Biochemist: The target is a YlbF family regulator: MSVETESTTAETTDIEGLAGELGEAIARTEEYAAYEEAQEQVTESEHAQDKIDEFESLRQEFMLARQTGDATQEDLRRLQEAQQELHSIPVMAEYLEAQAELDAKLEALNEAISQPLSVDFGEQAGGCCQD

The starting minibinder is: SSPLRRALEELRRADRRIGDSGLEQRRYLEALVEYYERLKEARRRGEVPPEEAEELEEGARRMMEENLDRWSRFYSRIRRRR

A model of the two together, with the target as the first chain:
């Protein structure tokens, strides 16, 4: 007579709950708070917004010129210079740094999640961040 | 290795490290400009066959378009609508 035992895998249903708790914990970190603060500061900075608009205008002109074969190395240099000016604005520099620190934390979390797996968690889920 | 090959290697390294970080984007864009200058010089001197030069230029154009699209999306998250 064989004894049949129902496999109890109900504990695995806690996985989504743990993921939610992780998300909430991330939202409470100083890194995430700094990221949100920096994002707000850039949004409220007229100077940063003007330089973002300038970069986008130059990008659109460059992309059009490429379609017609008129794009030049000088156009690319203008884009590089505009982006350097934008990234040198203090609130923008703070945002970029906060974003980089958040990205590093998310990458570390992905590595921790992926450690016991035979796959990379972020790669399988469609990627959340790029290096 | 040649100046062109070295510039391409630096561009590829920068491309693999690019993300939303401004530090890596600055290095990437500098590498892209350098690559274009070396390719232009190599083509002018006849050091790269015309067909290969065209392939390299097309590859660099696609990398640039993808990079610019990524930054446009990045800035859109913090851009105020006007």
């Amino acid at each position: 007579m064989s004894v049949e035992t129902e496999s109890t895998t109900a504990e695995t249903t806690d996985i989504e709950g743990l993921a939610g708790e992780l998300g909430e914990a991330i939202a409470r970190t100083e890194e995430y708070a700094a990221y949100e603060e920096a994002q707000e500061q850039v949004t409220e900075s007229e100077h940063a917004q003007d330089k973002i608009d300038e970069f986008e205008s130059l990008r659109q002109e460059f992309m059009l010129a490429r379609q017609t074969g008129d794009a030049t190395q000088e156009d690319l240099r203008r884009l590089q210079e505009a982006q350097q000016e934008l990234h040198s604005i203090p609130v923008m520099a703070e945002y970029l740094e906060a974003q980089a620190e958040l990205d590093a934390k998310l990458e570390a979390l992905n590595e921790a999640i992926s450690q016991p797996l035979s796959v990379d968690f972020g790669e399988q889920a469609g990627g959340c961040c790029q290096d | 290795s040649s100046p062109l090959r070295r510039a391409l290697e630096e561009l590829r390294r920068a491309d693999r490290r690019i993300g939303d970080s401004g530090l890596e984007q600055r290095r990437y864009l500098e590498a892209l400009v350098e690559y274009y200058e070396r390719l232009k010089e190599a083509r002018r001197r006849g050091e790269v066959p015309p067909e290969e030069a065209e392939e390299l230029e097309e590859g660099a154009r696609r990398m640039m378009e993808e990079n610019l699209d990524r930054w446009s999306r990045f800035y859109s998250r913090i851009r105020r609508r006007r």

Structural biologist: Every structure and outcome here comes from computer prediction, not from measurement.

Biochemist: What does R79K+R80K do?

Structural biologist: The predicted effect is neutral. In the binder's tail, K79 keeps the salt bridge to target D53, while K80 gives up hydrogen bonds to target T43 and Q49, which seem dispensable.

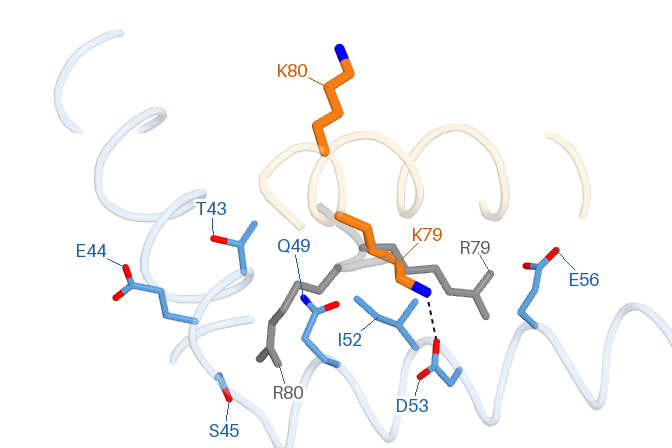
R79K+R80K near target T43, Q49 and D53, with old side chains gray, new ones orange and target residues blue. The close-ups each come from a single predicted structure, whose polar contacts are dashed; the description keeps to bonds found in a majority of the models.

Biochemist: And F74M, in helix 3?

Structural biologist: Predicted binding is unchanged. Methionine loses target Y95 but still lies against L96 and Q99, so a flexible nonpolar side chain apparently suffices.

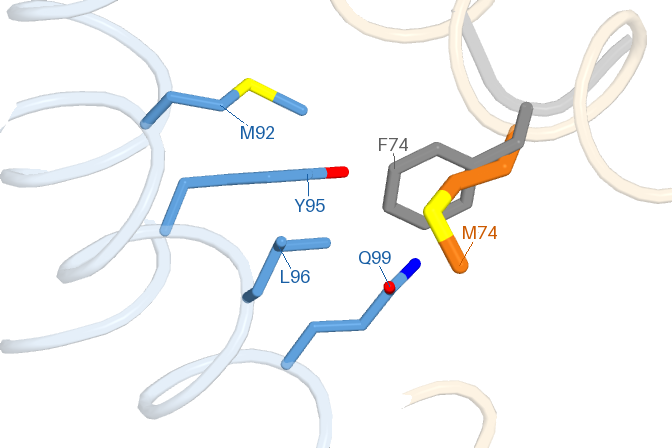
F74M beside target Y95, L96 and Q99.

Biochemist: What about Y75F+R82T?

Structural biologist: This design is predicted to bind more weakly. Without the hydroxyl, F75 still touches target F55 and L86 but cannot hydrogen-bond to Q83 and H87. T82 drops a salt bridge to target D53, so either substitution could be responsible.

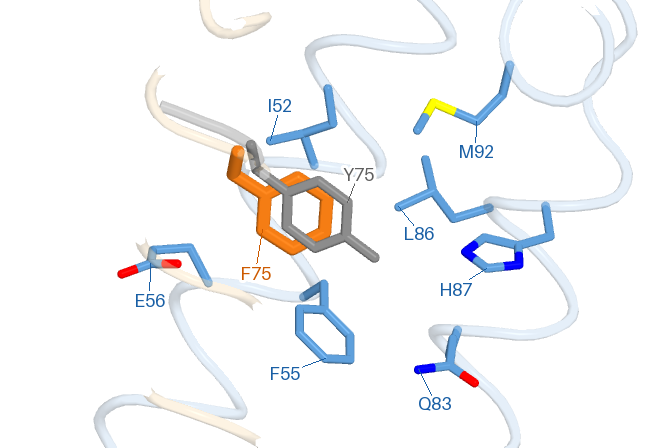
Y75F among target F55, Q83, L86 and H87.

Biochemist: How does E65H+R77Y fare?

Structural biologist: Expected affinity holds steady. H65 replaces the salt bridge to target R66 with a hydrogen bond. Position 77 bonds to target Q39 through its backbone, which tyrosine also supplies.

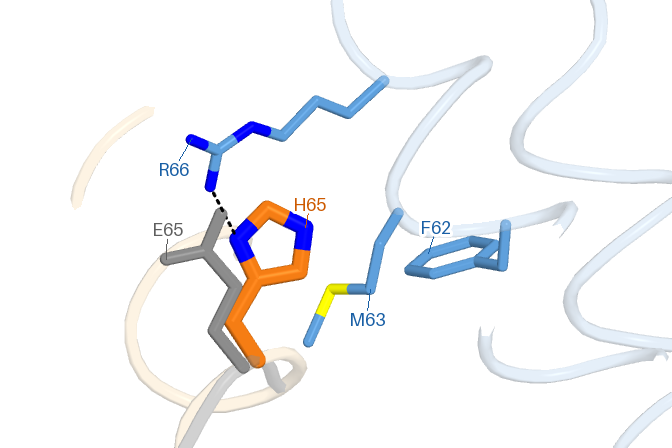
E65H beside target F62, M63 and R66.

Biochemist: And Y36H, in helix 2?

Structural biologist: It makes no real difference to predicted binding. Tyrosine rests on target L76, whereas the smaller histidine only grazes target Q73, a loss the design seems to tolerate.

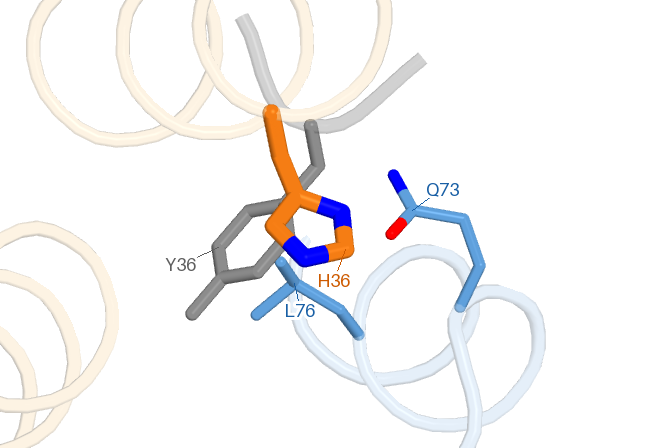
Y36H near target Q73 and L76.

Biochemist: What happens with L68F+I78R?

Structural biologist: The predicted effect is strongly negative. In helix 3, L68 nestles among target F55, R59, F62 and L79, and I78 among target V42, I52, M92 and Y95. The variant cannot be placed reliably, so its contacts are unknown. A bulkier ring, a charge in nonpolar surroundings, or both may disrupt the fit.

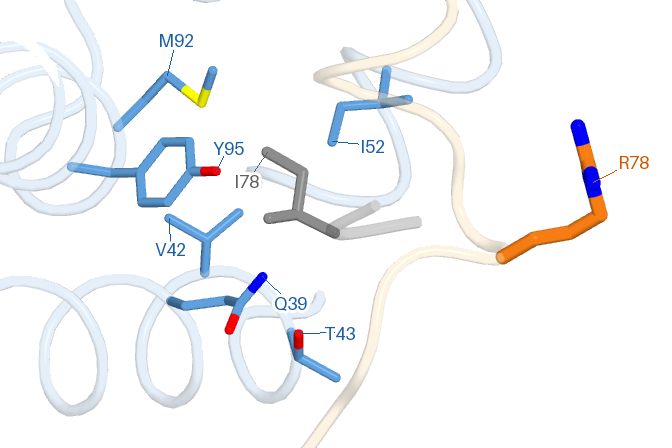
I78R laid onto the earlier design's pose, among target V42, I52, M92 and Y95.

Biochemist: And L29F+Y75L?

Structural biologist: Modelled binding stays level. L75 keeps target F55 and L86 but loses tyrosine's hydrogen bonds, while F29 in helix 2 spreads from target Q80 onto Q83, Q84 and H87. The gain may offset the loss.

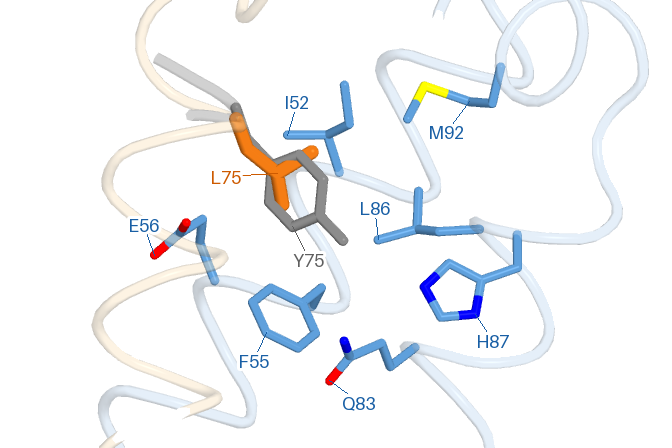
Y75L among target I52, F55 and L86.

Biochemist: What does R16Y do?

Structural biologist: It is expected to enhance affinity, and this becomes the best design so far. Neither residue at this helix 1 position touches the target consistently, so the contacts do not explain the gain.

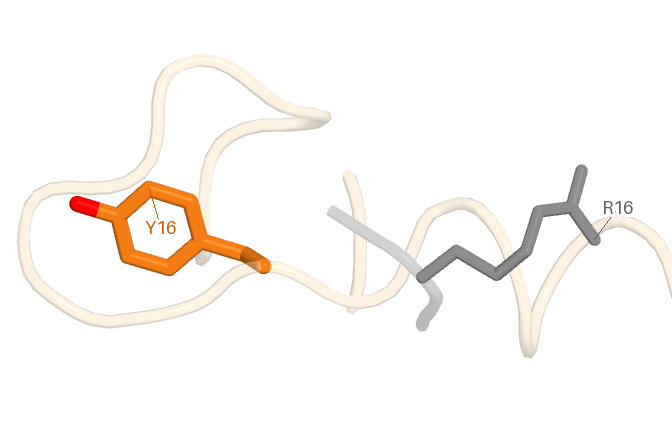
R16Y, with the old binder laid onto the new pose and no target residue close enough to draw.

Biochemist: What about adding R26I?

Structural biologist: The predicted effect is neutral, so R26 stays. This helix 2 position trades contact with target Q84 for H87, apparently an even exchange.

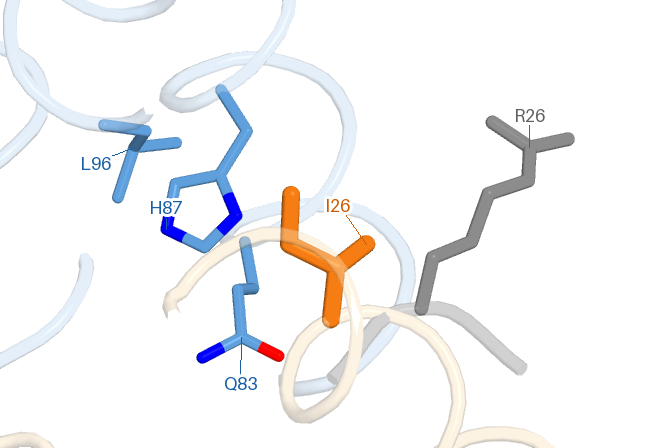
R26I near target Q83, H87 and L96, with the old binder laid onto the new pose.

Biochemist: And E58Y+E65P?

Structural biologist: The pair is expected to reduce affinity sharply. Both glutamates form salt bridges with target R66, and both bridges vanish. Proline still touches target M63 and R66, but it lacks a backbone amide hydrogen and may distort helix 3. That would fit histidine being tolerated there, though the two substitutions are not separated.

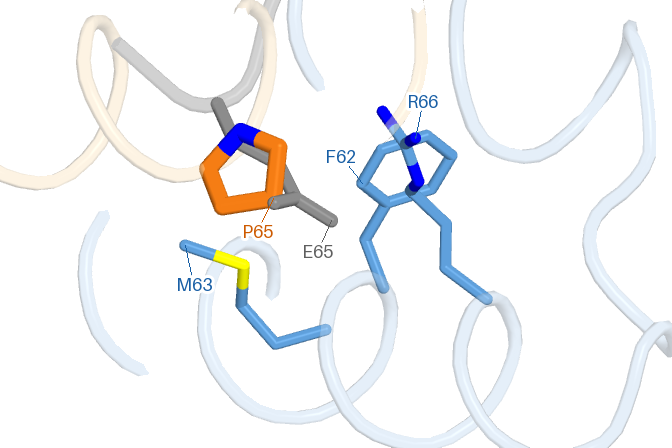
E65P beside target F62, M63 and R66.

Biochemist: How does W71H fare?

Structural biologist: Its predicted effect is negative. Tryptophan in helix 3 lies against target H87 and L96; histidine instead meets target F55 and hydrogen-bonds to Q83. The new bond may not repay the loss of nonpolar surface.

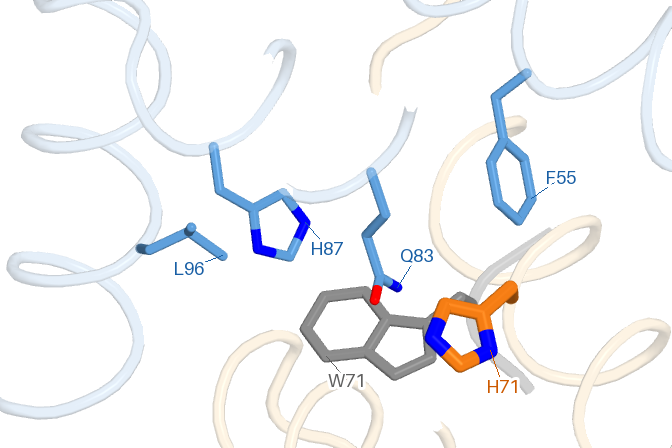
W71H among target F55, Q83, H87 and L96.

Biochemist: And M64Y?

Structural biologist: That design is predicted to bind more weakly. Tyrosine keeps target L76 and reaches L79 but loses F62, while binder V33 also leaves target L76. A rigid ring may fit this space less well than pliable methionine.

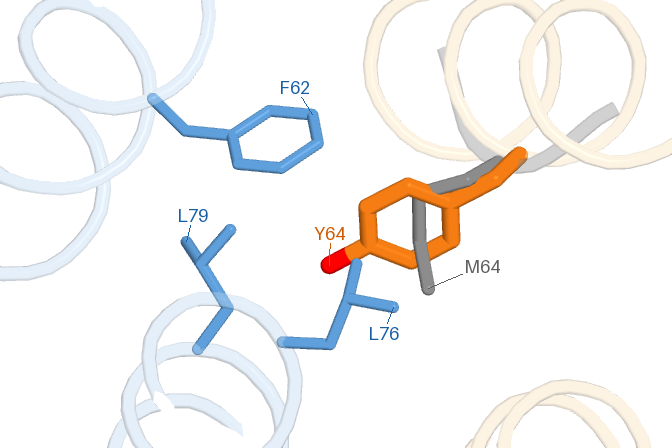
M64Y among target F62, L76 and L79.

Biochemist: What about R61L?

Structural biologist: It is predicted to bind much more tightly, and L61 joins Y16 in the best design so far. Arginine in helix 3 sits against target R66, another positive charge. Leucine keeps that contact and adds target F62, probably replacing repulsion with hydrophobic packing.

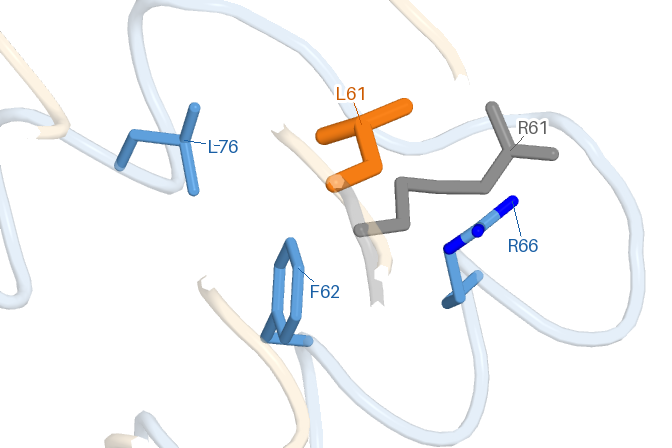
R61L beside target F62, R66 and L76.

Biochemist: What happens with R26E+V33E?

Structural biologist: Together they are expected to reduce affinity. E26 gains a hydrogen bond to target Q84 and E33 a salt bridge to target R77, but their predecessors' contacts with target L96 and L76 disappear. Polar pairings compete with water and may be worth less than that packing.

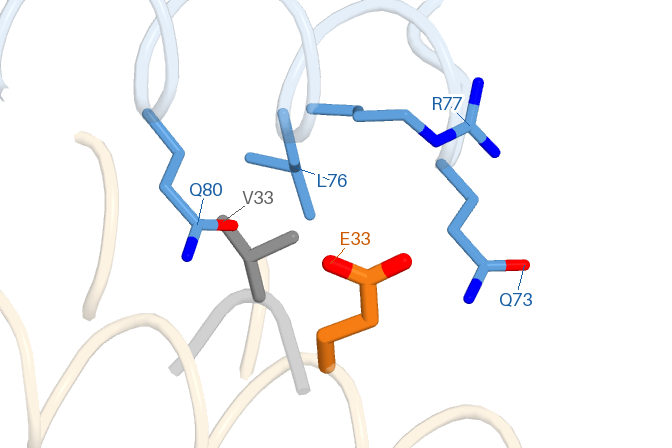
V33E near target L76 and R77.

Biochemist: And W71I+R79T?

Structural biologist: The predicted effect is positive, and both enter the best design so far. I71 keeps target F55 while releasing Q83 and H87, and T79 loses the salt bridge to target D53. Binder D20 and G22 gain backbone hydrogen bonds to target Q99. A compact side chain that is nonpolar, unlike histidine, may suit position 71, but neither substitution can be credited alone.

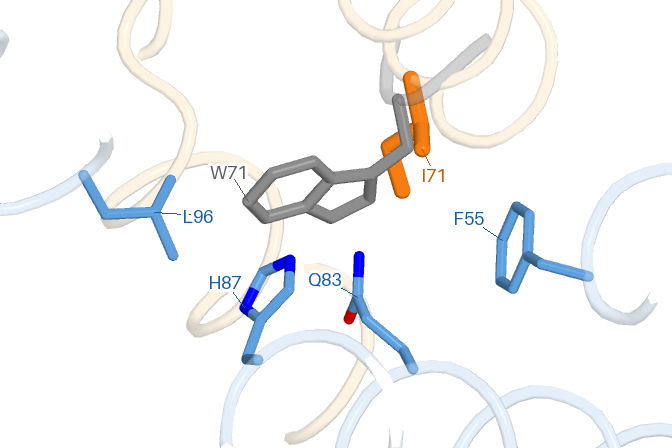
W71I among target F55, Q83, H87 and L96.

Biochemist: What does L23T do?

Structural biologist: Predicted affinity is about the same. Leucine in helix 2 leans on target L96, which threonine only brushes. A new hydrogen bond from binder E30 to target Q84 may compensate.

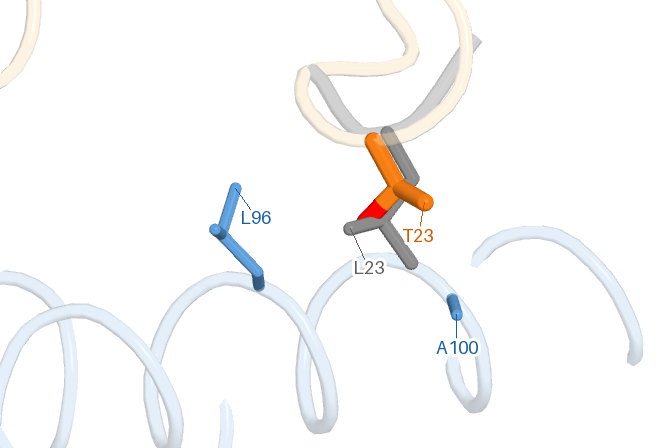
L23T near target L96 and A100.

Biochemist: How about Y36I+R82L?

Structural biologist: The predicted effect is neutral. I36 keeps target L76 but lets go of Q73, and position 82 has no lasting contact in either design.

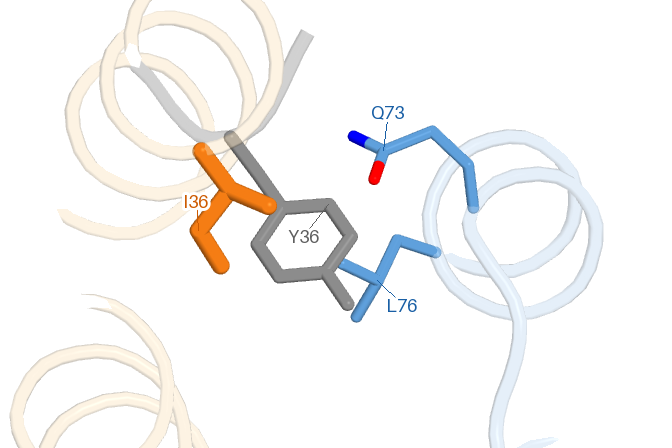
Y36I near target Q73 and L76.

Biochemist: And Y36N?

Structural biologist: It is predicted to bind more weakly. Asparagine keeps target Q73 but loses L76; binder L29 also parts from target F55, and binder K40 from target Q73. Histidine loses target L76 without penalty in the starting design, so that contact alone is an incomplete explanation.

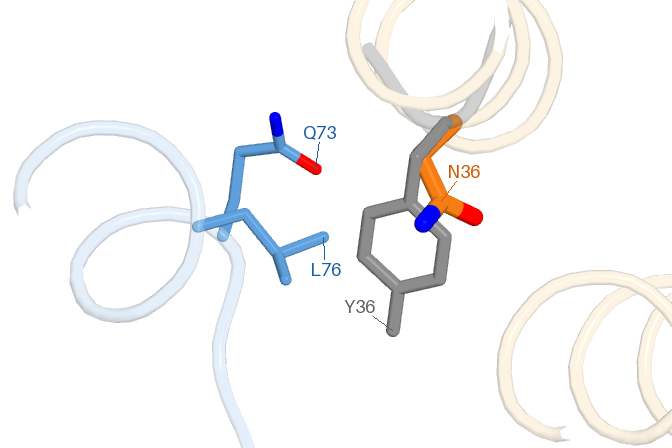
Y36N near target Q73 and L76.

Biochemist: Which design is best overall?

Structural biologist: The one carrying R16Y+R61L+W71I+R79T, which has a confidently modelled interface and is predicted to bind much more tightly than the start: SSPLRRALEELRRADYRIGDSGLEQRRYLEALVEYYERLKEARRRGEVPPEEAEELEEGALRMMEENLDRISRFYSRITRRR

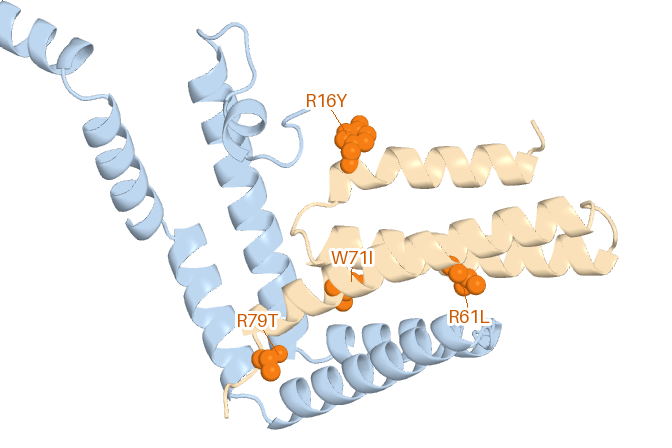
The whole final complex, target pale blue and binder pale orange, with side chains that differ from the start as orange spheres.

Biochemist: What does this target want from a binder?

Structural biologist: The predictions favor a largely nonpolar face on helix 3. Binder L61, M64 and L68 gather around target F62, I71 and Y75 meet target F55, and I78 sits among target V42, I52, M92 and Y95. Polar contacts border this face: binder E58 and E65 pair with target R66, binder D69 with target R59, and binder Y75 hydrogen-bonds to target Q83 and H87. From helix 2, V33 and Y36 cover target L76. Tyrosine is favored at binder position 16 for unclear reasons, while position 74 accepts methionine and the tail tolerates several changes.

They disfavor arginine at binder position 61, tyrosine at 64, histidine at 71 and asparagine at 36. With less certainty, because the substitutions come in pairs, they also argue against proline within helix 3, extra bulk at 68, and charge in place of the nonpolar side chains at 33 and 78.